The target is a response regulator from a Rhodocyclaceae bacterium, possibly a single domain of it, and the binder is an antibody Fv. All structures and binding effects here are computed, not measured.

Target sequence: METLPSSAADRRSTGVRSVLLVDNASVLPGLTRLISGEAPRLRLAGATECTVQALGIAAAQCPDVIVADVFRPGRDGLAALAQLLQAGRPVVVLTCSDDATTRALALGAGAHSLVSKLSPACELLAAIDAAGC

Starting design: VH: DVQLQESGPSLVKPSQTLSLTCSVTGDSIINKIWSWIRKFPGNRLEYMGFVLNDENKTYNPSLKSRISITRDTSKNQYYLDLNSVTTEDTATYYCANGANNYWGQGTLVTVSA VL: DIVLTQSPATLSVTPGNSVSLSCRASQSVGRSLHWYQQKSHESPRLLIKYASTLESGIPSRFSGSGSGTDFTLSINSVETEDFGMYFCQQRRRNPLTFGGGTKLEIK

The two are predicted to dock like this:
Amino acid sequence: METLPSSAADRRSTGVRSVLLVDNASVLPGLTRLISGEAPRLRLAGATECTVQALGIAAAQCPDVIVADVFRPGRDGLAALAQLLQAGRPVVVLTCSDDATTRALALGAGAHSLVSKLSPACELLAAIDAAGC
Amino acid sequence: DVQLQESGPSLVKPSQTLSLTCSVTGDSIINKIWSWIRKFPGNRLEYMGFVLNDENKTYNPSLKSRISITRDTSKNQYYLDLNSVTTEDTATYYCANGANNYWGQGTLVTVSA
Amino acid sequence: DIVLTQSPATLSVTPGNSVSLSCRASQSVGRSLHWYQQKSHESPRLLIKYASTLESGIPSRFSGSGSGTDFTLSINSVETEDFGMYFCQQRRRNPLTFGGGTKLEIK
């Protein structure tokens, strides 16, 4: 029986995971490059800063995961998260505010997971994989 | 505490338009996804489509442009119009939110001459 | 369209026993597979989302498993209020589709 280190990783890539990105327009190009750099394993379903447009894309494209920064300044982040969750897709919250209170509120509201924008990109990619599998 | 309620005729003649209303209470319909689903005799469920707003709607291709889903935000209602019905459109019609975790009680519509 | 095949079509069980209901997809849906219960004269009720996540307010005797194409809904120690129809739904691709259902009835 062959060991599974590299072969197991290759076998799980048979499922392409589509990702919808929701963040400020200034952040989206970097996130888009991160997702595109994981082709063909990850595919971009869309990118927008507008929660209403994100709902439309999610309903039409059926992404495997939504990555959203809902705790942007001047916004009710829990209300935005609740709105995105009505699309019926798993949501990974991406935020600069990864304190214990914010994490508890996001997870309690139904987010799949929360990732800090200050963390290495591999942590976001791991969260996407976990939400999509 | 979202509640949905279907209303409309229970009997429609072939070739006519089936028109139903979903009244939503406990939440605004604005900037949210609202759907129609039907259950045929024999327990087969069919997702008919959804509306987010006038520019963001998706319909099941099986309905071949016979379907229209619209809304009236001032009444907090959204609507189903299904044109050119046949007896094969006899079903219980449900409205439901986008995540399909809130459903109306359903309304039986019979298409008969 | 993604076809969901549920088996068995009918499952007879004595209250207190446990059962498993199957849903097979014609192509992979990842974990985008939900389970609904519908009792006579009621609307569908969401039980399980994303293959295995229990909806708020649903008793813990319900559980779900699987990914890709093969999924199972399990009911541990069936209660009399559990009899009715059970449907799976895929949300991986439009149009969203439902399985044909499993009728759970008293033995």

Numbering runs sequentially along each chain, and antibody residues are marked heavy-chain or light-chain.

The starting design rests its heavy chain on the target's helices. Heavy-chain Ile33, Phe50 and Leu52 cover a nonpolar patch formed by target Val52, Leu55 and Ala59, while heavy-chain Ala99 hydrogen-bonds to target Gln86, backbone to backbone. Light-chain Tyr50 lies against the target's Gly88–Pro90 loop, and light-chain Arg92 forms a salt bridge with target Asp64.

Problem: In the first step, does heavy-chain Gly98Arg gain or lose affinity against the starting design?

Solution: It gains predicted affinity and is carried forward. The glycine only grazes target Gln86, and the arginine brushes Ala59 and Ala87 as well. Other contacts are both made and lost, so the cause is unclear.

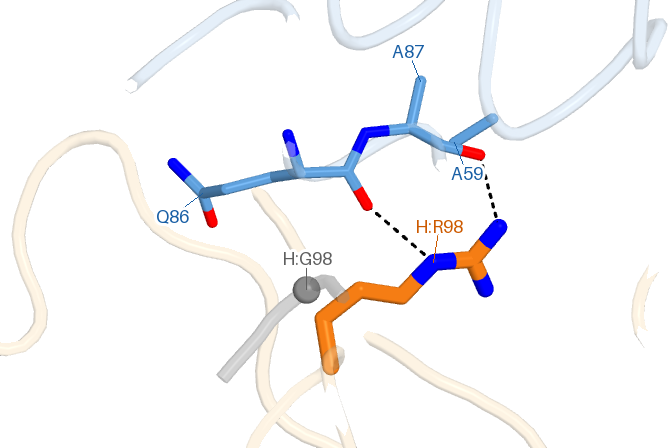
Heavy-chain Gly98Arg beside target Ala59, Gln86 and Ala87, with the old side chain gray, the new one orange and target residues blue. Here and below, any dashes link polar atoms that lie close in one sampled model; only those that persist from model to model count as bonds in the text.

Problem: Does heavy-chain Ile33Ala + heavy-chain Asn56Leu + light-chain Gln27Met improve binding?

Solution: No, predicted binding is far worse than for the best design so far, and no reliable pose emerges. Heavy-chain Ile33 had rested on target Leu55 and heavy-chain Asn56 on target Gly56, while light-chain Gln27 had no lasting contact. Alanine may leave the patch poorly covered, but the changes cannot be separated.

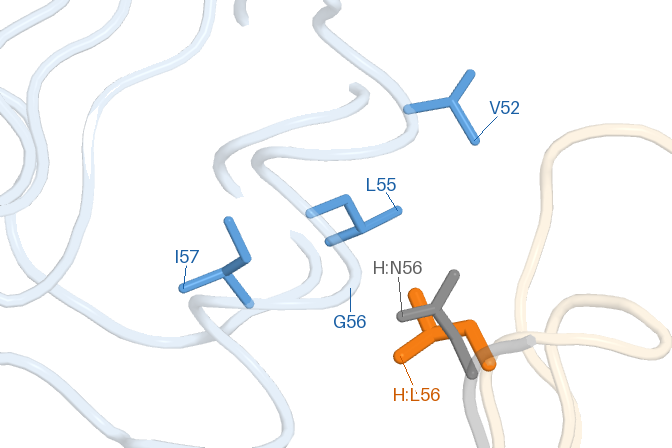
Heavy-chain Asn56Leu, overlaid on the earlier pose, near target Val52, Leu55, Gly56 and Ile57.

Problem: With heavy-chain Asn31Asp + Ile33Val + Leu52Gly, would the antibody hold on more firmly?

Solution: No, much less firmly in the prediction, and its placement is uncertain. Heavy-chain Asn31 had lain against target Val52, and the other two against Leu55. Adding charge while removing hydrocarbon plausibly suits this nonpolar surface badly.

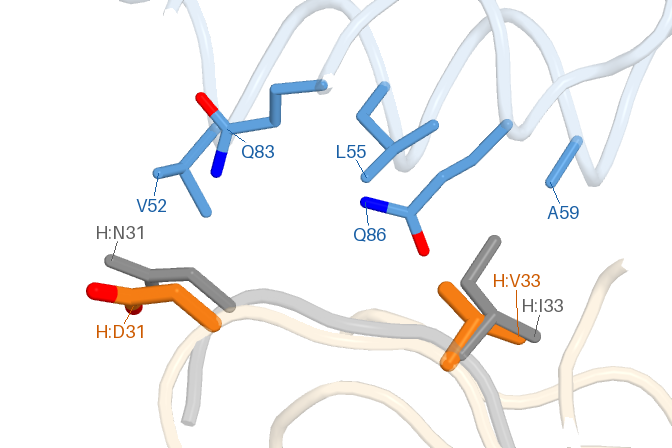
Heavy-chain Asn31Asp + Ile33Val, overlaid on the earlier pose, near target Val52, Leu55, Ala59, Gln83 and Gln86.

Problem: Determine whether binding rises after heavy-chain Phe50Leu.

Solution: Predicted binding falls sharply, leaving no dependable pose. The phenylalanine had pressed against target Ala59. Leucine is also hydrophobic, so the ring's size or flat shape probably matters.

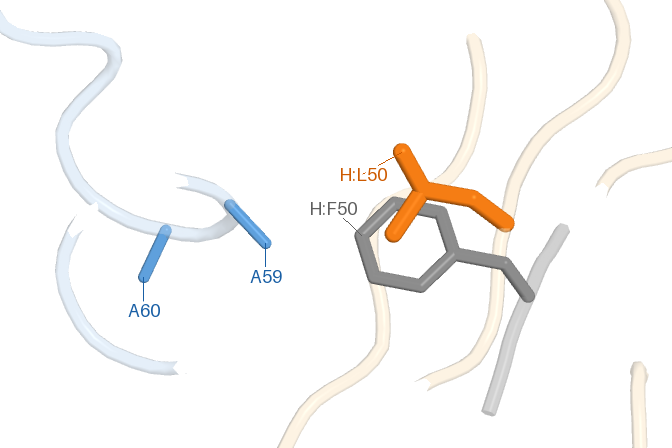
Heavy-chain Phe50Leu beside target Ala59 and Ala60.

Problem: What would you anticipate from heavy-chain Asn56His?

Solution: Predicted binding is essentially unchanged, so the asparagine stays. Histidine keeps the contact with target Gly56 and also reaches Gln53, apparently to little benefit.

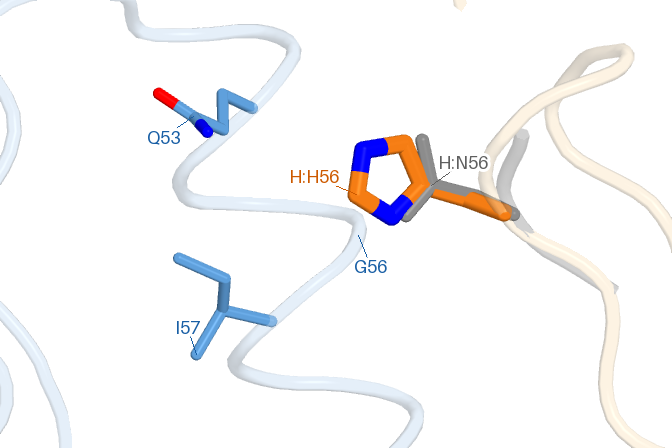
Heavy-chain Asn56His beside target Gln53, Gly56 and Ile57.

Problem: Does heavy-chain Asn56Phe + heavy-chain Thr58Phe + light-chain Gly30Arg hurt binding?

Solution: No, it helps in the prediction, and all three are carried forward. Where glycine had no lasting contact, light-chain Arg30 forms a salt bridge with target Asp64 and hydrogen-bonds to the backbone of Thr14, Gly15 and Val16, despite the like charge of nearby Arg17. Heavy-chain Phe56 spreads from target Gly56 onto Gln53 and Ile57, while heavy-chain position 58 loses its faint touch on target Ala60.

The arginine is an appealing explanation, since it suits both a carboxylate and backbone carbonyls. However, the pose also shifts, and no change is tested alone.

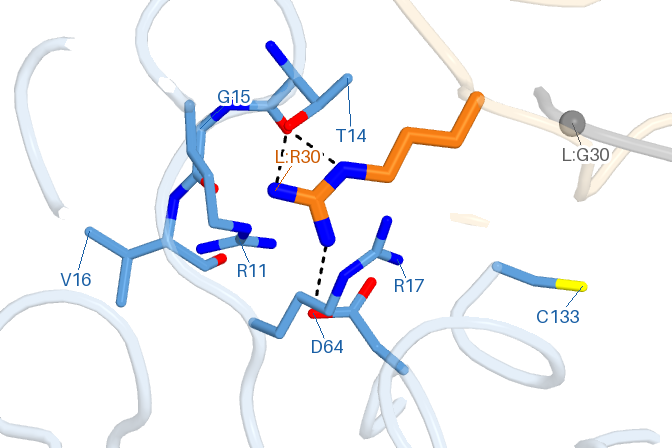
Light-chain Gly30Arg among target Thr14, Gly15, Val16, Arg17, Asp64 and Cys133.

Problem: Does heavy-chain Phe56Asn + Arg98Gly gain or lose affinity against the best design so far?

Solution: It gains predicted affinity, and both reversions are kept. Heavy-chain Asn56 touches just target Gly56. Heavy-chain position 98 trades the arginine's contacts with target Ala59 and Ala87 for a hydrogen bond from its own backbone to Gln86. Light-chain Tyr50 settles against target Gly88, and light-chain Arg91 bonds to the target's Ala87 backbone. Smaller residues may let the shifted pose seat better, so an earlier gain need not hold in a new setting.

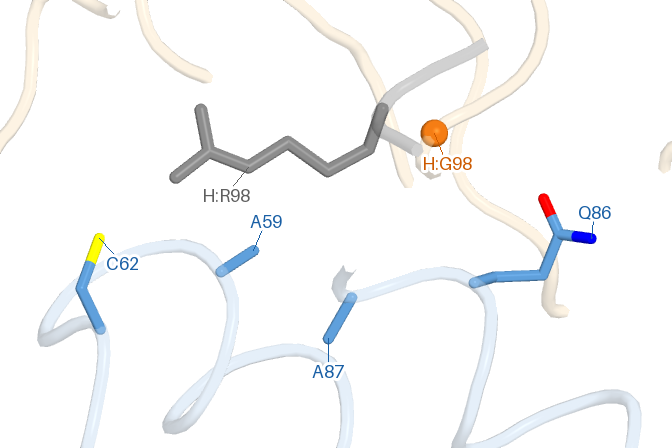
Heavy-chain Arg98Gly near target Ala59, Cys62, Gln86 and Ala87.

Problem: Does heavy-chain Leu52Asp + light-chain Arg30Ile make the antibody bind better?

Solution: No, predicted binding is far worse, and the complex cannot be placed with confidence. Aspartate puts a charge where leucine met target Leu55. Isoleucine cannot reproduce the arginine's bonds to target Asp64 or the Gly15 and Val16 backbone. Either could be responsible.

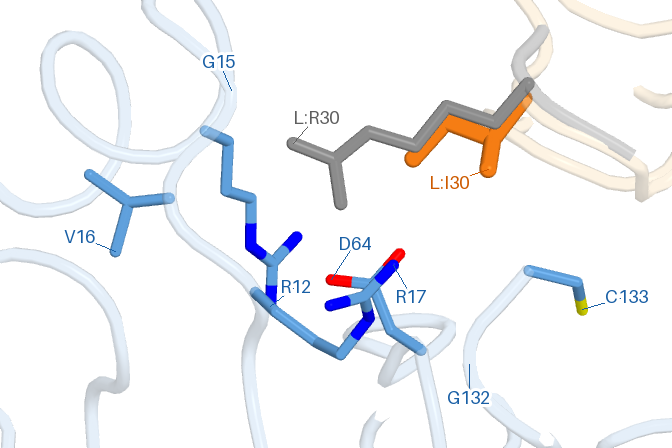
Light-chain Arg30Ile, overlaid on the earlier pose, near target Gly15, Val16, Arg17 and Asp64.

Problem: Would light-chain Arg30Tyr + Ser32Thr + Arg91His give a firmer hold?

Solution: No, the modelled hold is much weaker. The tyrosine merely skims the target's Thr14–Arg17 stretch, without the salt bridge or hydrogen bonds. The threonine loses serine's bonds to target Arg89 and Cys133, and the histidine keeps the backbone's bond to Arg89 but not the bond to Ala87. Losing so much of this polar network probably explains the drop.

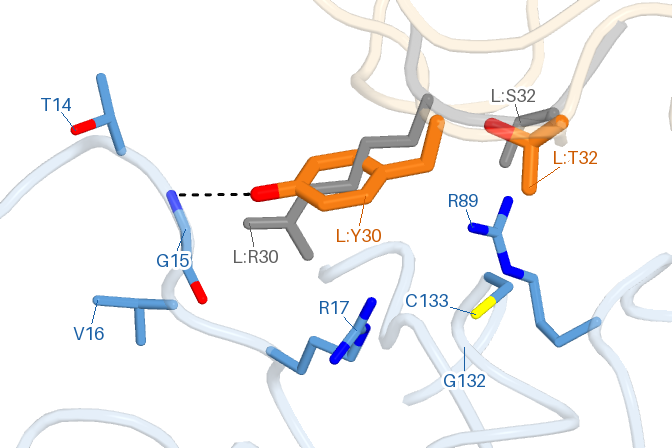
Light-chain Arg30Tyr + Ser32Thr near target Thr14 to Arg17, Arg89, Gly132 and Cys133.

Problem: Determine whether binding rises after heavy-chain Leu52Phe.

Solution: It falls steeply in the prediction. The ring adds target Val52 and Gly56 to leucine's contact with Leu55, but heavy-chain Gly98 loses its bond to target Gln86. The extra bulk may disturb how the heavy chain sits, even as it touches more surface.

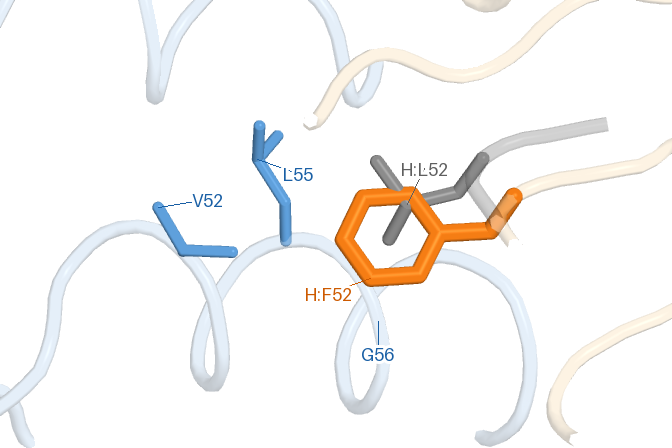
Heavy-chain Leu52Phe beside target Val52, Leu55 and Gly56.

Problem: What would you expect from heavy-chain Phe50Asn + light-chain Asn94Pro?

Solution: The prediction is a large decline. Heavy-chain Asn50 loses the ring's contact with target Ala59. Light-chain Pro94 rests on target Cys62 but cannot donate the hydrogen bond asparagine made to the Ala59 backbone. This fits the earlier sensitivity of heavy-chain Phe50, though both changes may contribute.

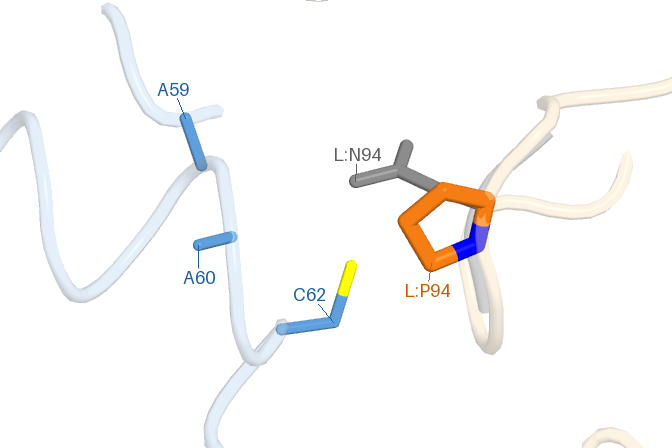
Light-chain Asn94Pro near target Ala59, Ala60 and Cys62.

Problem: Does heavy-chain Ile33Thr + heavy-chain Leu52Ile + light-chain Arg91Lys hurt binding?

Solution: Yes, predicted binding suffers badly, with no trustworthy pose. Threonine brings a hydroxyl to where heavy-chain Ile33 met target Leu55, Ala59 and Ala87. Isoleucine branches differently from the leucine beside target Leu55, and lysine may miss arginine's bond to the Ala87 backbone. The blame cannot be divided.

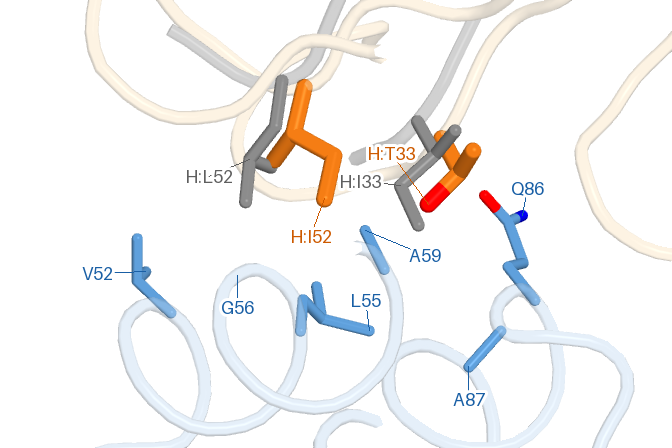
Heavy-chain Ile33Thr + Leu52Ile, overlaid on the earlier pose, near target Val52, Leu55, Ala59 and Ala87.

Problem: Does heavy-chain Ile33Tyr + light-chain Tyr50Asn + light-chain Arg93Lys gain or lose affinity?

Solution: It loses much of its predicted affinity, and the pose is unresolved. Tyrosine may crowd the site between target Leu55, Ala59 and Ala87. Asparagine lacks the ring that covered target Gly88, Arg89, Pro90 and Cys133. Light-chain Arg93 had only brushed the target, making it a less likely cause.

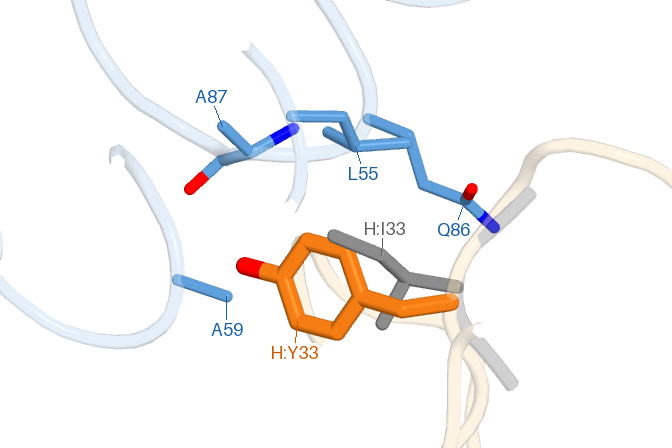
Heavy-chain Ile33Tyr, overlaid on the earlier pose, near target Leu55, Ala59, Gln86 and Ala87.

Problem: Does heavy-chain Asn97Ile + light-chain Arg31Lys + light-chain Asn94Glu improve binding?

Solution: No, computed binding is far worse. The isoleucine loses a faint contact with target Gln86. The lysine still touches target Cys133, but the hydrogen bonds to the Gly132 and Cys133 backbone disappear. The glutamate lies against target Ala60 and Cys62 without bonding to Ala59. Together, these lost bonds may account for the decline.

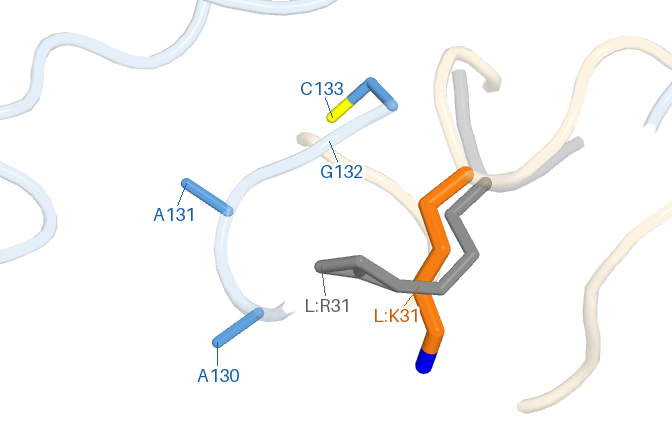
Light-chain Arg31Lys near target Ala130, Ala131, Gly132 and Cys133.

The best design overall comes from the seventh step and differs from the start only by heavy-chain Thr58Phe + light-chain Gly30Arg. It is predicted to bind far better than the start, with a confidently modelled interface.

Final design: VH: DVQLQESGPSLVKPSQTLSLTCSVTGDSIINKIWSWIRKFPGNRLEYMGFVLNDENKFYNPSLKSRISITRDTSKNQYYLDLNSVTTEDTATYYCANGANNYWGQGTLVTVSA VL: DIVLTQSPATLSVTPGNSVSLSCRASQSVRRSLHWYQQKSHESPRLLIKYASTLESGIPSRFSGSGSGTDFTLSINSVETEDFGMYFCQQRRRNPLTFGGGTKLEIK

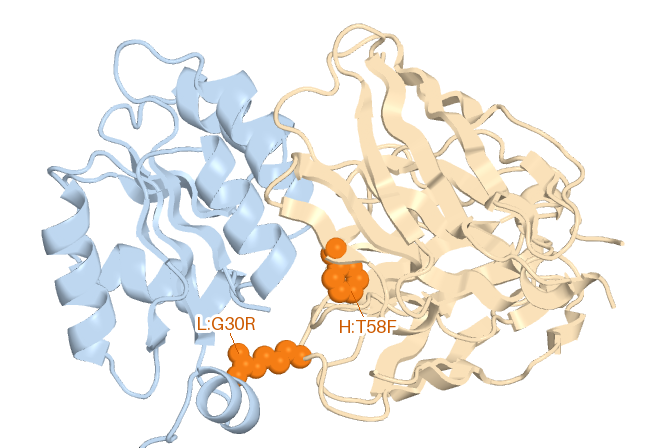
The whole final complex, with the target pale blue, the antibody pale orange and side chains that differ from the start as orange spheres.

On the target's helical patch around Leu55 and Ala59, the predictions favor closely fitted hydrophobic side chains: heavy-chain Ile33, Phe50 and Leu52. The evidence is firmest for the latter two, which were each changed alone. Nearby, heavy-chain position 56 accepts asparagine or histidine, and in the final pose heavy-chain Gly98 and Ala99 meet target Gln86 through their backbones.

On the target's loops, the predictions favor hydrogen-bond donors and positive charge, though this rests on combined changes. Light-chain Arg30 and Arg92 pair with target Asp64, while light-chain Arg31, Ser32, Tyr50, Arg91 and Asn94 bond to exposed target backbone. They argue against shrinking, enlarging or adding polarity to the hydrophobic trio, and against giving up those light-chain hydrogen bonds for mere surface contact.